The surface this binder covers has two parts: a helix that displays glutamates and a lysine among small hydrophobic side chains, and a neighbouring strand whose backbone is open to hydrogen bonding. The target is a dodecin flavoprotein from Acidimicrobiales, and the binder is a nanobody (VHH).

Target sequence: MSGKTYKKTNLIGESPDSIEAAVETALKRSAQKVRGQEWCEIKDIRANVNESGGVDMWQVELQVAFVVES

Starting nanobody: QVQLVETGGGSVQAGDSLTLSCAASERISSILTMGWYRQVPGKEREPVAALGISTGSTNYADSVEGRFTISRDNAKNTMYLRMSSLKPEDTAVYYCAAMGLASILIYKRYWGQGTQVTVSS

The predicted pose of the binder on its target:
Amino acid sequence: MSGKTYKKTNLIGESPDSIEAAVETALKRSAQKVRGQEWCEIKDIRANVNESGGVDMWQVELQVAFVVES
Amino acid sequence: QVQLVETGGGSVQAGDSLTLSCAASERISSILTMGWYRQVPGKEREPVAALGISTGSTNYADSVEGRFTISRDNAKNTMYLRMSSLKPEDTAVYYCAAMGLASILIYKRYWGQGTQVTVSS
């Protein structure tokens, strides 16, 4: 197996529902513009919280690695 | 390290139905997405169907919309592709794929080894 070259793109996904939904939605939208997405790395997880102690919005900062076409 | 195993491939006639299954050799602790790709010799692997696990969102290639259905068994980490009204142009090696947790902050794409589907006219 020869080595591949990858490029990374930074994304911030949001969801009021969950961390996973935020990541999933971001990856789906990114896939509309790039091919060959192989992995992603979660770089930060944060949330807007309300006065009742609930979460209004999850934000997940991630890097998606995708293969560079030769 | 997770491996995906496809089953259910084979040879059928045009108009027939076939269901492919994909099971993980080990549990994937957190699966974000699962999907099916196919490849005809000499061509690039192309997406066929995808399922977002948390959102429930499905997506299909135009060429299979209305004929193929992706689903999963919530209890078993098993994904299915029901293929109906098969055409000779659906002949390909079908690969299962999943984006799953590989380490605490990394999601990686896992591929199966492929299963042949052959549709004769």
């Amino acid at each position: 197996m020869s080595g591949k070259t990858y490029k990374k793109t930074n994304l911030i996904g949001e969801s009021p529902d969950s961390i996973e939904a935020a990541v999933e939605t971001a990856l789906k939208r990114s896939a509309q513009k790039v091919r060959g997405q192989e992995w992603c790395e979660i770089k930060d997880i944060r949330a807007n919280v309300n006065e009742s102690g609930g979460v209004d919005m999850w934000q997940v900062e991630l890097q998606v690695a995708f293969v560079v076409e030769s | 390290q997770v491996q995906l195993v496809e089953t259910g491939g084979g040879s059928v006639q045009a108009g027939d139905s076939l269901t492919l299954s994909c099971a993980a050799s080990e549990r994937i602790s957190s699966i974000l997405t699962m999907g099916w790709y196919r490849q005809v010799p000499g061509k690039e692997r192309e997406p066929v169907a995808a399922l977002g696990i948390s959102t429930g969102s499905t997506n299909y290639a135009d060429s299979v919309e209305g004929r193929f259905t992706i689903s999963r068994d919530n209890a078993k980490n098993t994904m299915y592709l029901r293929m109906s009204s098969l055409k000779p142009e659906d002949t390909a090696v079908y690969y299962c794929a999943a984006m799953g947790l590989a380490s605490i902050l990394i999601y990686k794409r896992y591929w199966g080894q492929g299963t042949q589907v052959t549709v004769s006219s």

All structures and binding effects here are inferred by computation, not observed. Numbering runs sequentially along each chain rather than by an antibody scheme.

At the start, the nanobody's CDR1 and CDR2 loops meet the target helix from E20 to K28, while CDR3 runs along the target strand from E38 to I42. Each candidate mutates the parent sequence, meaning the best nanobody so far.

## Candidate 1

What follows from G to L at position 52 and G to S at position 56, both in CDR2?

The pair is predicted to destabilize the complex. Both glycines only graze target E24, and the mutant cannot be placed reliably. Added side chains may crowd the helix or alter the loop's shape.

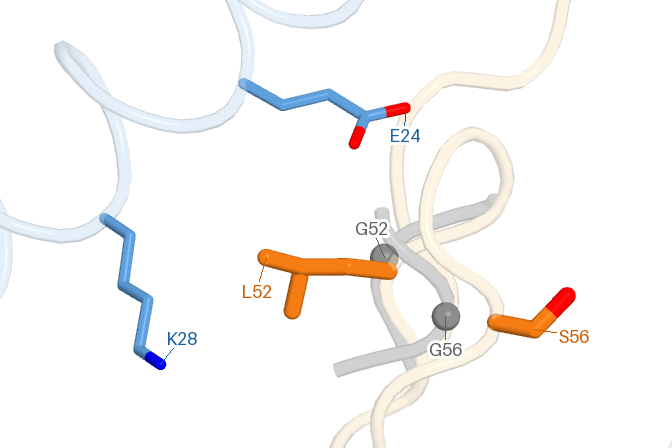
G to L at 52 and G to S at 56 near target E24 and K28, with old side chains gray, new ones orange and target residues blue. Here and below, any dashes link polar atoms that lie close in one sampled model; the discussion ignores those that don't recur across predictions.

## Candidate 2

How does S to K at position 54 fare with M to R at position 99?

This candidate is expected to be a weaker binder. In CDR2, S54 hydrogen-bonds to target S18 and E24 and rests against E20 and A21, while M99 in CDR3 skims target L27 and the strand. No dependable binding geometry emerges for the mutant, suggesting that nearby glutamates do not guarantee a place for long cationic side chains.

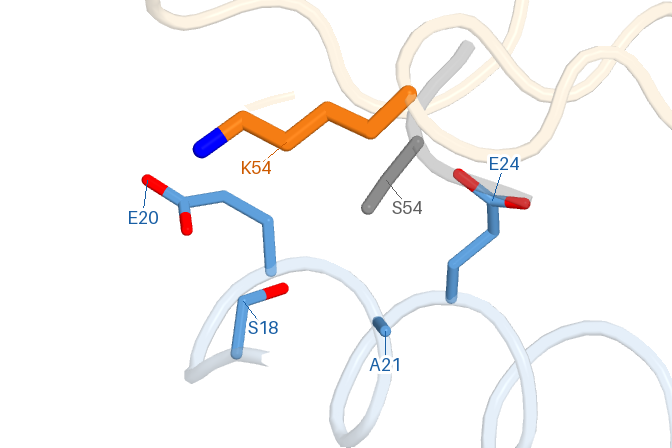
S to K at 54, overlaid on the parent's pose, with target S18, E20, A21 and E24.

## Candidate 3

Does L to I at position 32, in CDR1, matter?

Yes, it is expected to reduce affinity. L32 lies against target E20 and V23, and with isoleucine the binding mode becomes uncertain. The two residues are isomers, so shape is the likely cause: isoleucine branches closer to the backbone.

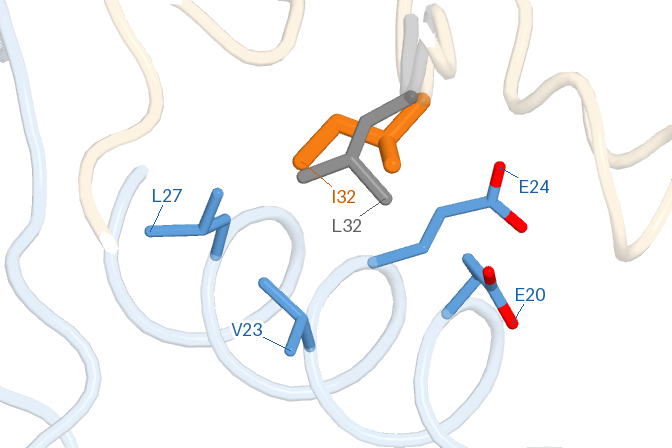
L to I at 32, with target E20, V23, E24 and L27.

## Candidate 4

What about G to H at position 52 with T to N at position 55?

A less stable complex is predicted. The binder's T55 touches target A21 and holds E24 through both backbone and side-chain hydrogen bonds. The mutant has no trustworthy placement; losing the threonine hydroxyl or adding a ring at 52 could each be responsible.

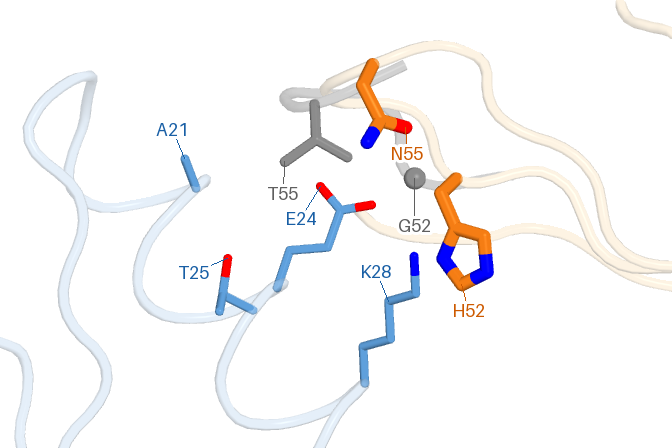
G to H at 52 and T to N at 55, with target A21, E24, T25 and K28.

## Candidate 5

What do S to G at position 54 and S to Q at position 57 do?

They are expected to reduce affinity. These CDR2 serines hydrogen-bond to target S18 and K28, respectively. Glycine may loosen the loop and glutamine may overreach, but the mutant's position is too uncertain to tell.

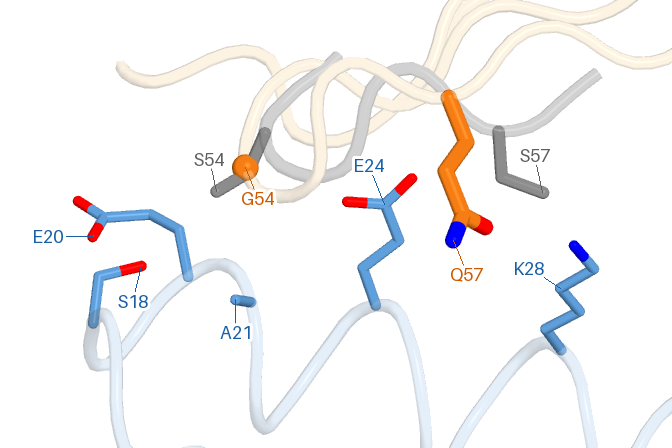
S to G at 54 and S to Q at 57, with target S18, E24 and K28.

## Candidate 6

What is the effect of I to P at position 104, in CDR3?

It is predicted to stabilize the complex and joins the parent sequence. Neither residue touches the target consistently, so contacts do not explain the gain. Proline restricts the backbone and may help hold the following segment in its strand-pairing shape.

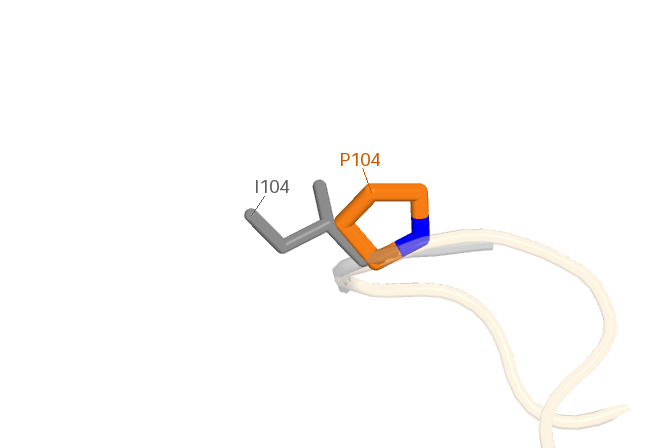
I to P at 104, with no target residue close enough to draw.

## Candidate 7

How do I to F at position 53 and I to V at position 106 compare with the parent sequence?

Together they are expected to enhance affinity, and both are kept. Their own contacts become lighter: position 53 loses its backbone hydrogen bond to target E24, and V106 only brushes target W39, C40 and E41, where I106 sits firmly against W39 and E41.

Elsewhere, binder T33 now meets target E24, binder S54 bonds to the backbone of target A21, and binder Y107 reaches target V23. The benefit may come from the loops settling differently.

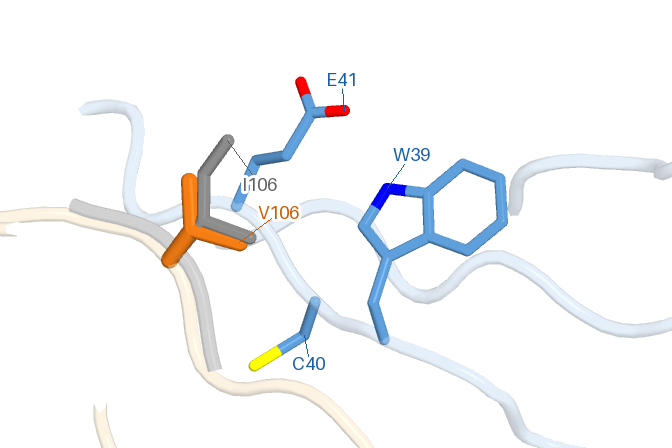
I to V at 106, with target W39, C40 and E41.

## Candidate 8

What happens with T to D at position 55?

It is predicted to destabilize the complex greatly. Threonine's hydrogen bonds to target E24 give way to a negative charge beside that glutamate. Binder S54 also loses its bond to target A21, and binder M99 its packing with target W39. Aspartate gains a salt bridge to target K28, apparently too little to offset the repulsion and lost bonds.

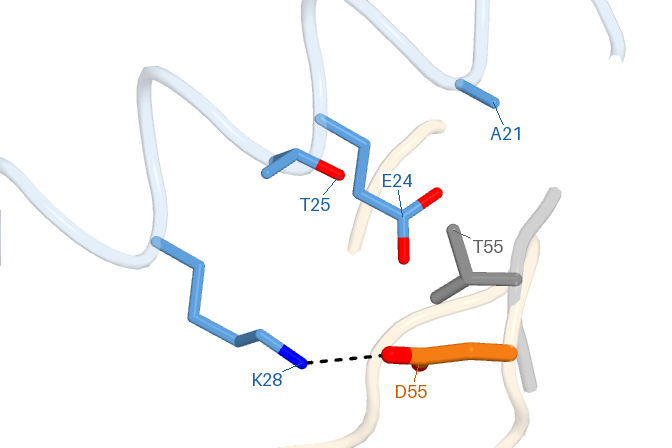
T to D at 55, with target A21, E24, T25 and K28.

## Candidate 9

What comes of V to E at position 106 with Y to F at position 107?

The expected result is a weaker binder. E106 lies more fully against target W39 than valine does. F107 keeps the backbone bond to target C40 and the contacts with C40 and I42, but loses V23. That loss, or an acid placed near target E41, could account for the decline.

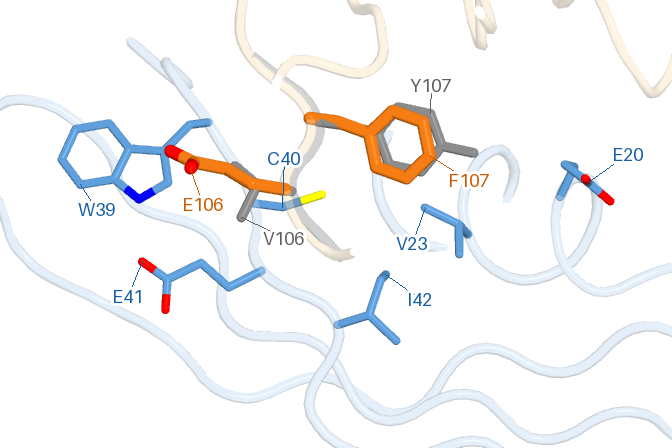
V to E at 106 and Y to F at 107, with target V23, W39, C40, E41 and I42.

## Candidate 10

How about G to R at position 52 and K to Y at position 108?

Predicted affinity falls sharply, and no reliable arrangement is found. G52 lies at the fringe of target E24, and K108 just reaches target E38 and W39. Every candidate that enlarges position 52 has lost ground, hinting at limited room, though each carries a second mutation.

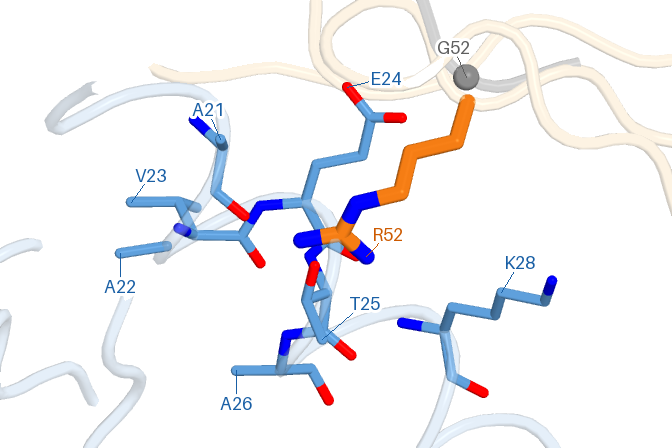
G to R at 52, overlaid on the parent's pose, with target A21 through A26 and K28.

## Candidate 11

What does T to K at position 33, in CDR1, do?

It is expected to make a much weaker binder. T33 nestles against target E24, whereas the lysine variant has no convincing placement. Fit seems to matter more here than an opposite charge.

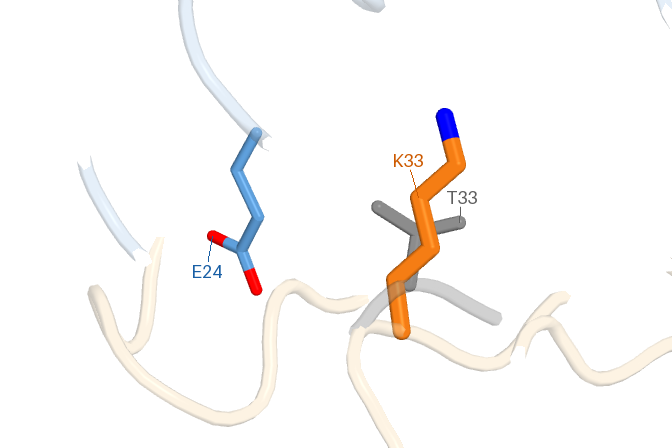
T to K at 33, with target E24.

## Candidate 12

What follows from L to F at position 32 and L to Y at position 105?

The complex is predicted to be far less stable. L32 fits against target E20, V23 and E24, while L105 both touches target I42 and pairs with its backbone. The mutant's contacts cannot be assigned with confidence, but either aromatic ring may be too bulky.

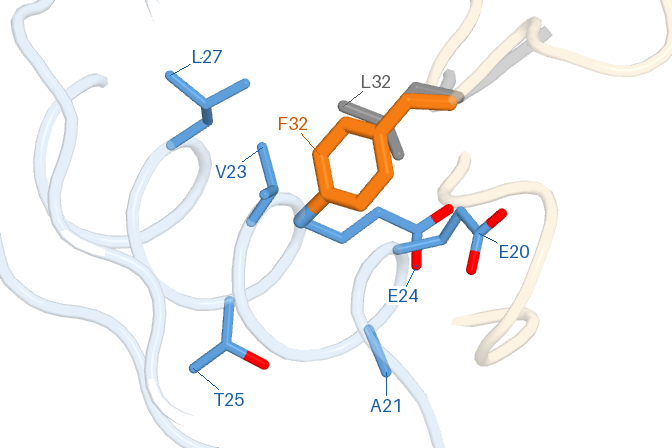
L to F at 32, with target E20, V23, E24 and L27.

## Candidate 13

How does S to A at position 54 fare with A to E at position 102?

This candidate is expected to be a stronger binder and becomes the parent sequence. A54 retains the packing with target E20 and A21 and the backbone bond to E24, giving up serine's bond to A21. Position 102, in CDR3, has no lasting contact before or after. Binder S57 loses its bond to target K28, and binder M99 its packing with target W39. The contacts leave the gain unexplained, though the hydroxyl at 54 appears dispensable.

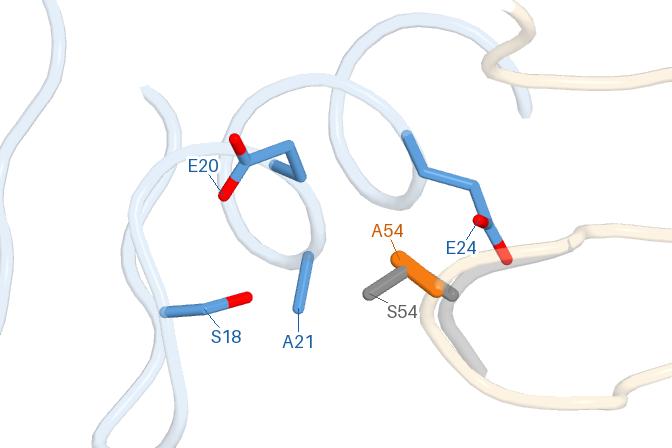
S to A at 54, with target S18, E20, A21 and E24.

## Candidate 14

What about T to W at position 33 with M to I at position 34?

The pair is expected to reduce affinity. W33 loses threonine's contact with target E24, and position 34 makes no steady contact either way. Binder T55 slips off target A21, although binder S57 and Y107 regain target K28 and I42, respectively. As with lysine, a large residue at 33 may fit poorly.

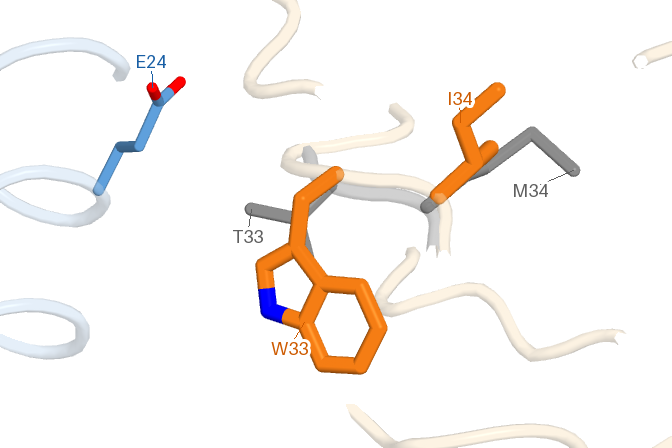
T to W at 33 and M to I at 34, with target E24.

## Candidate 15

Does M to V at position 99 make a difference?

Predicted affinity is about the same, and the parent sequence stays. Methionine lightly touches target L27, E38 and W39, and valine only L27, so these glancing contacts probably contribute little.

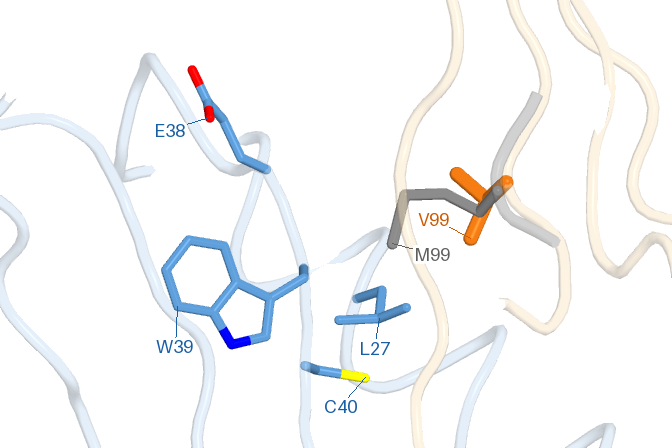
M to V at 99, with target L27, E38, W39 and C40.

## Candidate 16

What do M to I at position 34 and T to I at position 58 change?

They leave predicted stability essentially unchanged and are not kept. Position 34 still has no steady contact, and position 58 in CDR2 sheds only a faint one with target K28. This points toward tryptophan as the liability in candidate 14.

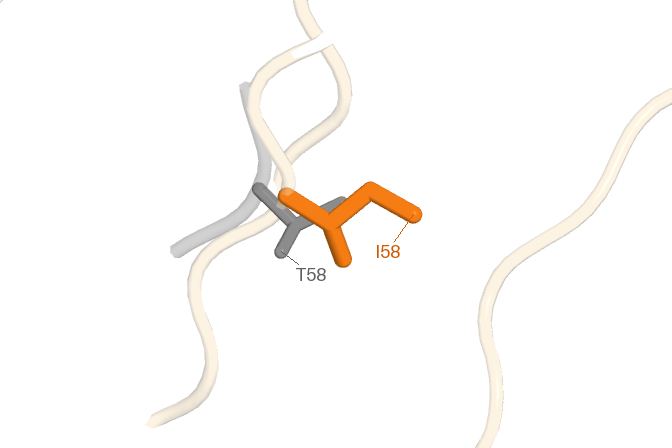
T to I at 58, with no target residue close enough to draw.

## Candidate 17

What does Y to F at position 107 do alone?

It is predicted to destabilize the complex. F107 preserves the packing and backbone bond with target C40 but loses V23, as in candidate 9. Tyrosine's hydroxyl seems to provide the reach from strand to helix.

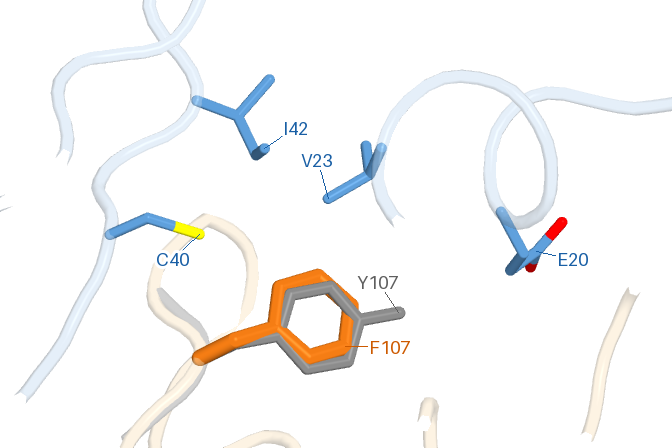
Y to F at 107, with target E20, V23, C40 and I42.

## Candidate 18

How does L to I at position 32 combine with R to A at position 109?

Weaker binding is expected. I32 keeps target E20 and E24 but loses V23, consistent with the shape argument in candidate 3. In CDR3, A109 keeps the contacts with target E38 but lacks arginine's bond to the Q37 backbone. Binder T55 also loses target A21, and new contacts from binder T33 and S57 to target K28 apparently do not compensate.

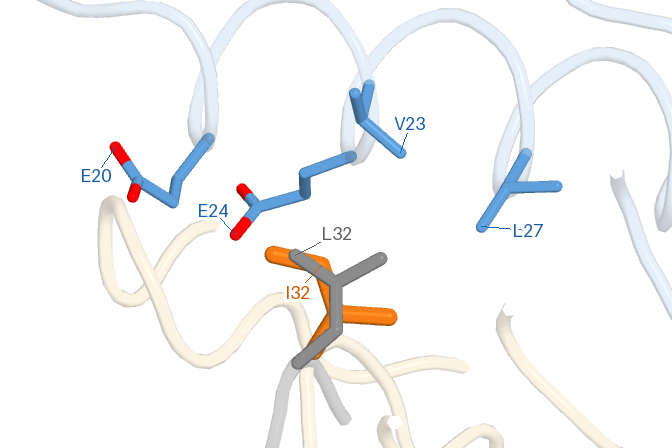
L to I at 32, with target E20, V23, E24 and L27.

## Candidate 19

What results from T to D at position 55 with V to L at position 106?

Affinity is expected to drop steeply. L106 rests on target W39 just as valine does, while D55 again trades hydrogen bonds to target E24 for repulsion and a salt bridge with K28. Binder Y107 gains target I42, but framework E44 loses its salt bridge to target R35. Given candidate 8, aspartate is the probable cause.

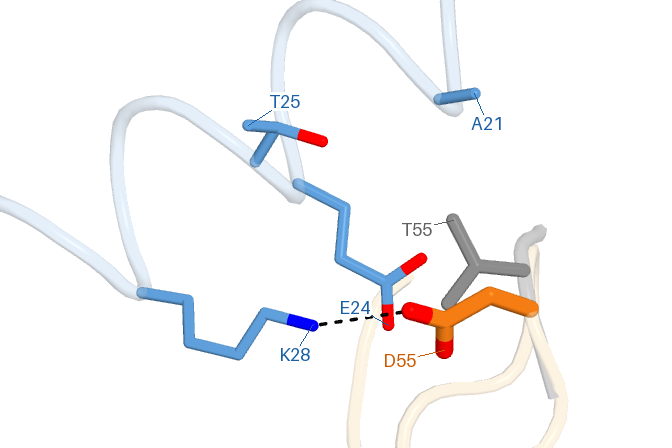
T to D at 55, with target A21, E24, T25 and K28.

## What the target asks of a binder

Candidate 13 is the best overall, carrying I to F at position 53, S to A at 54, A to E at 102, I to P at 104 and I to V at 106. It is expected to be a much stronger binder than the starting nanobody, with moderate confidence in the modelled interface.

Final nanobody: QVQLVETGGGSVQAGDSLTLSCAASERISSILTMGWYRQVPGKEREPVAALGFATGSTNYADSVEGRFTISRDNAKNTMYLRMSSLKPEDTAVYYCAAMGLESPLVYKRYWGQGTQVTVSS

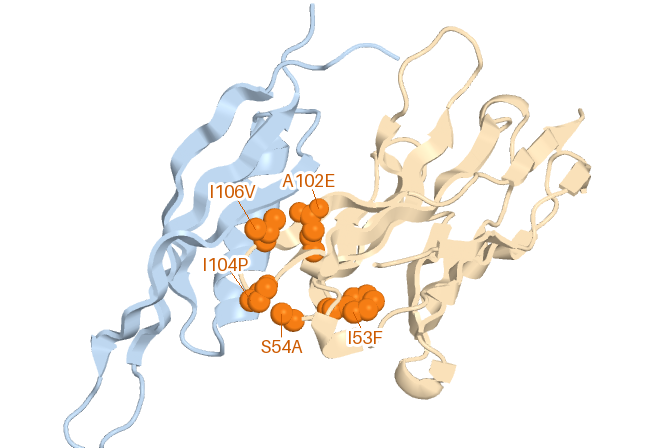
The final complex, with the target pale blue, the binder pale orange and side chains that differ from the start as orange spheres.

At the helix, the predictions favor surrounding target E24 with hydrogen bonds from the backbone of binder positions 53 to 55 and the side chain of T55. They also favor leucine at 32, compact threonine at 33, a small residue such as alanine at 54 and, less certainly, glycine at 52.

At the strand, they favor backbone pairing of binder L105, Y107 and R109 with target I42, C40 and E38, respectively. Tyrosine at 107 also reaches target V23, valine at 106 covers target W39, and proline at 104 helps without a steady contact.

The predictions argue against an acid at 55, long or bulky residues at 33, isoleucine at 32 and phenylalanine at 107. Despite the target's many glutamates, no candidate that introduces a lysine or arginine improves predicted binding.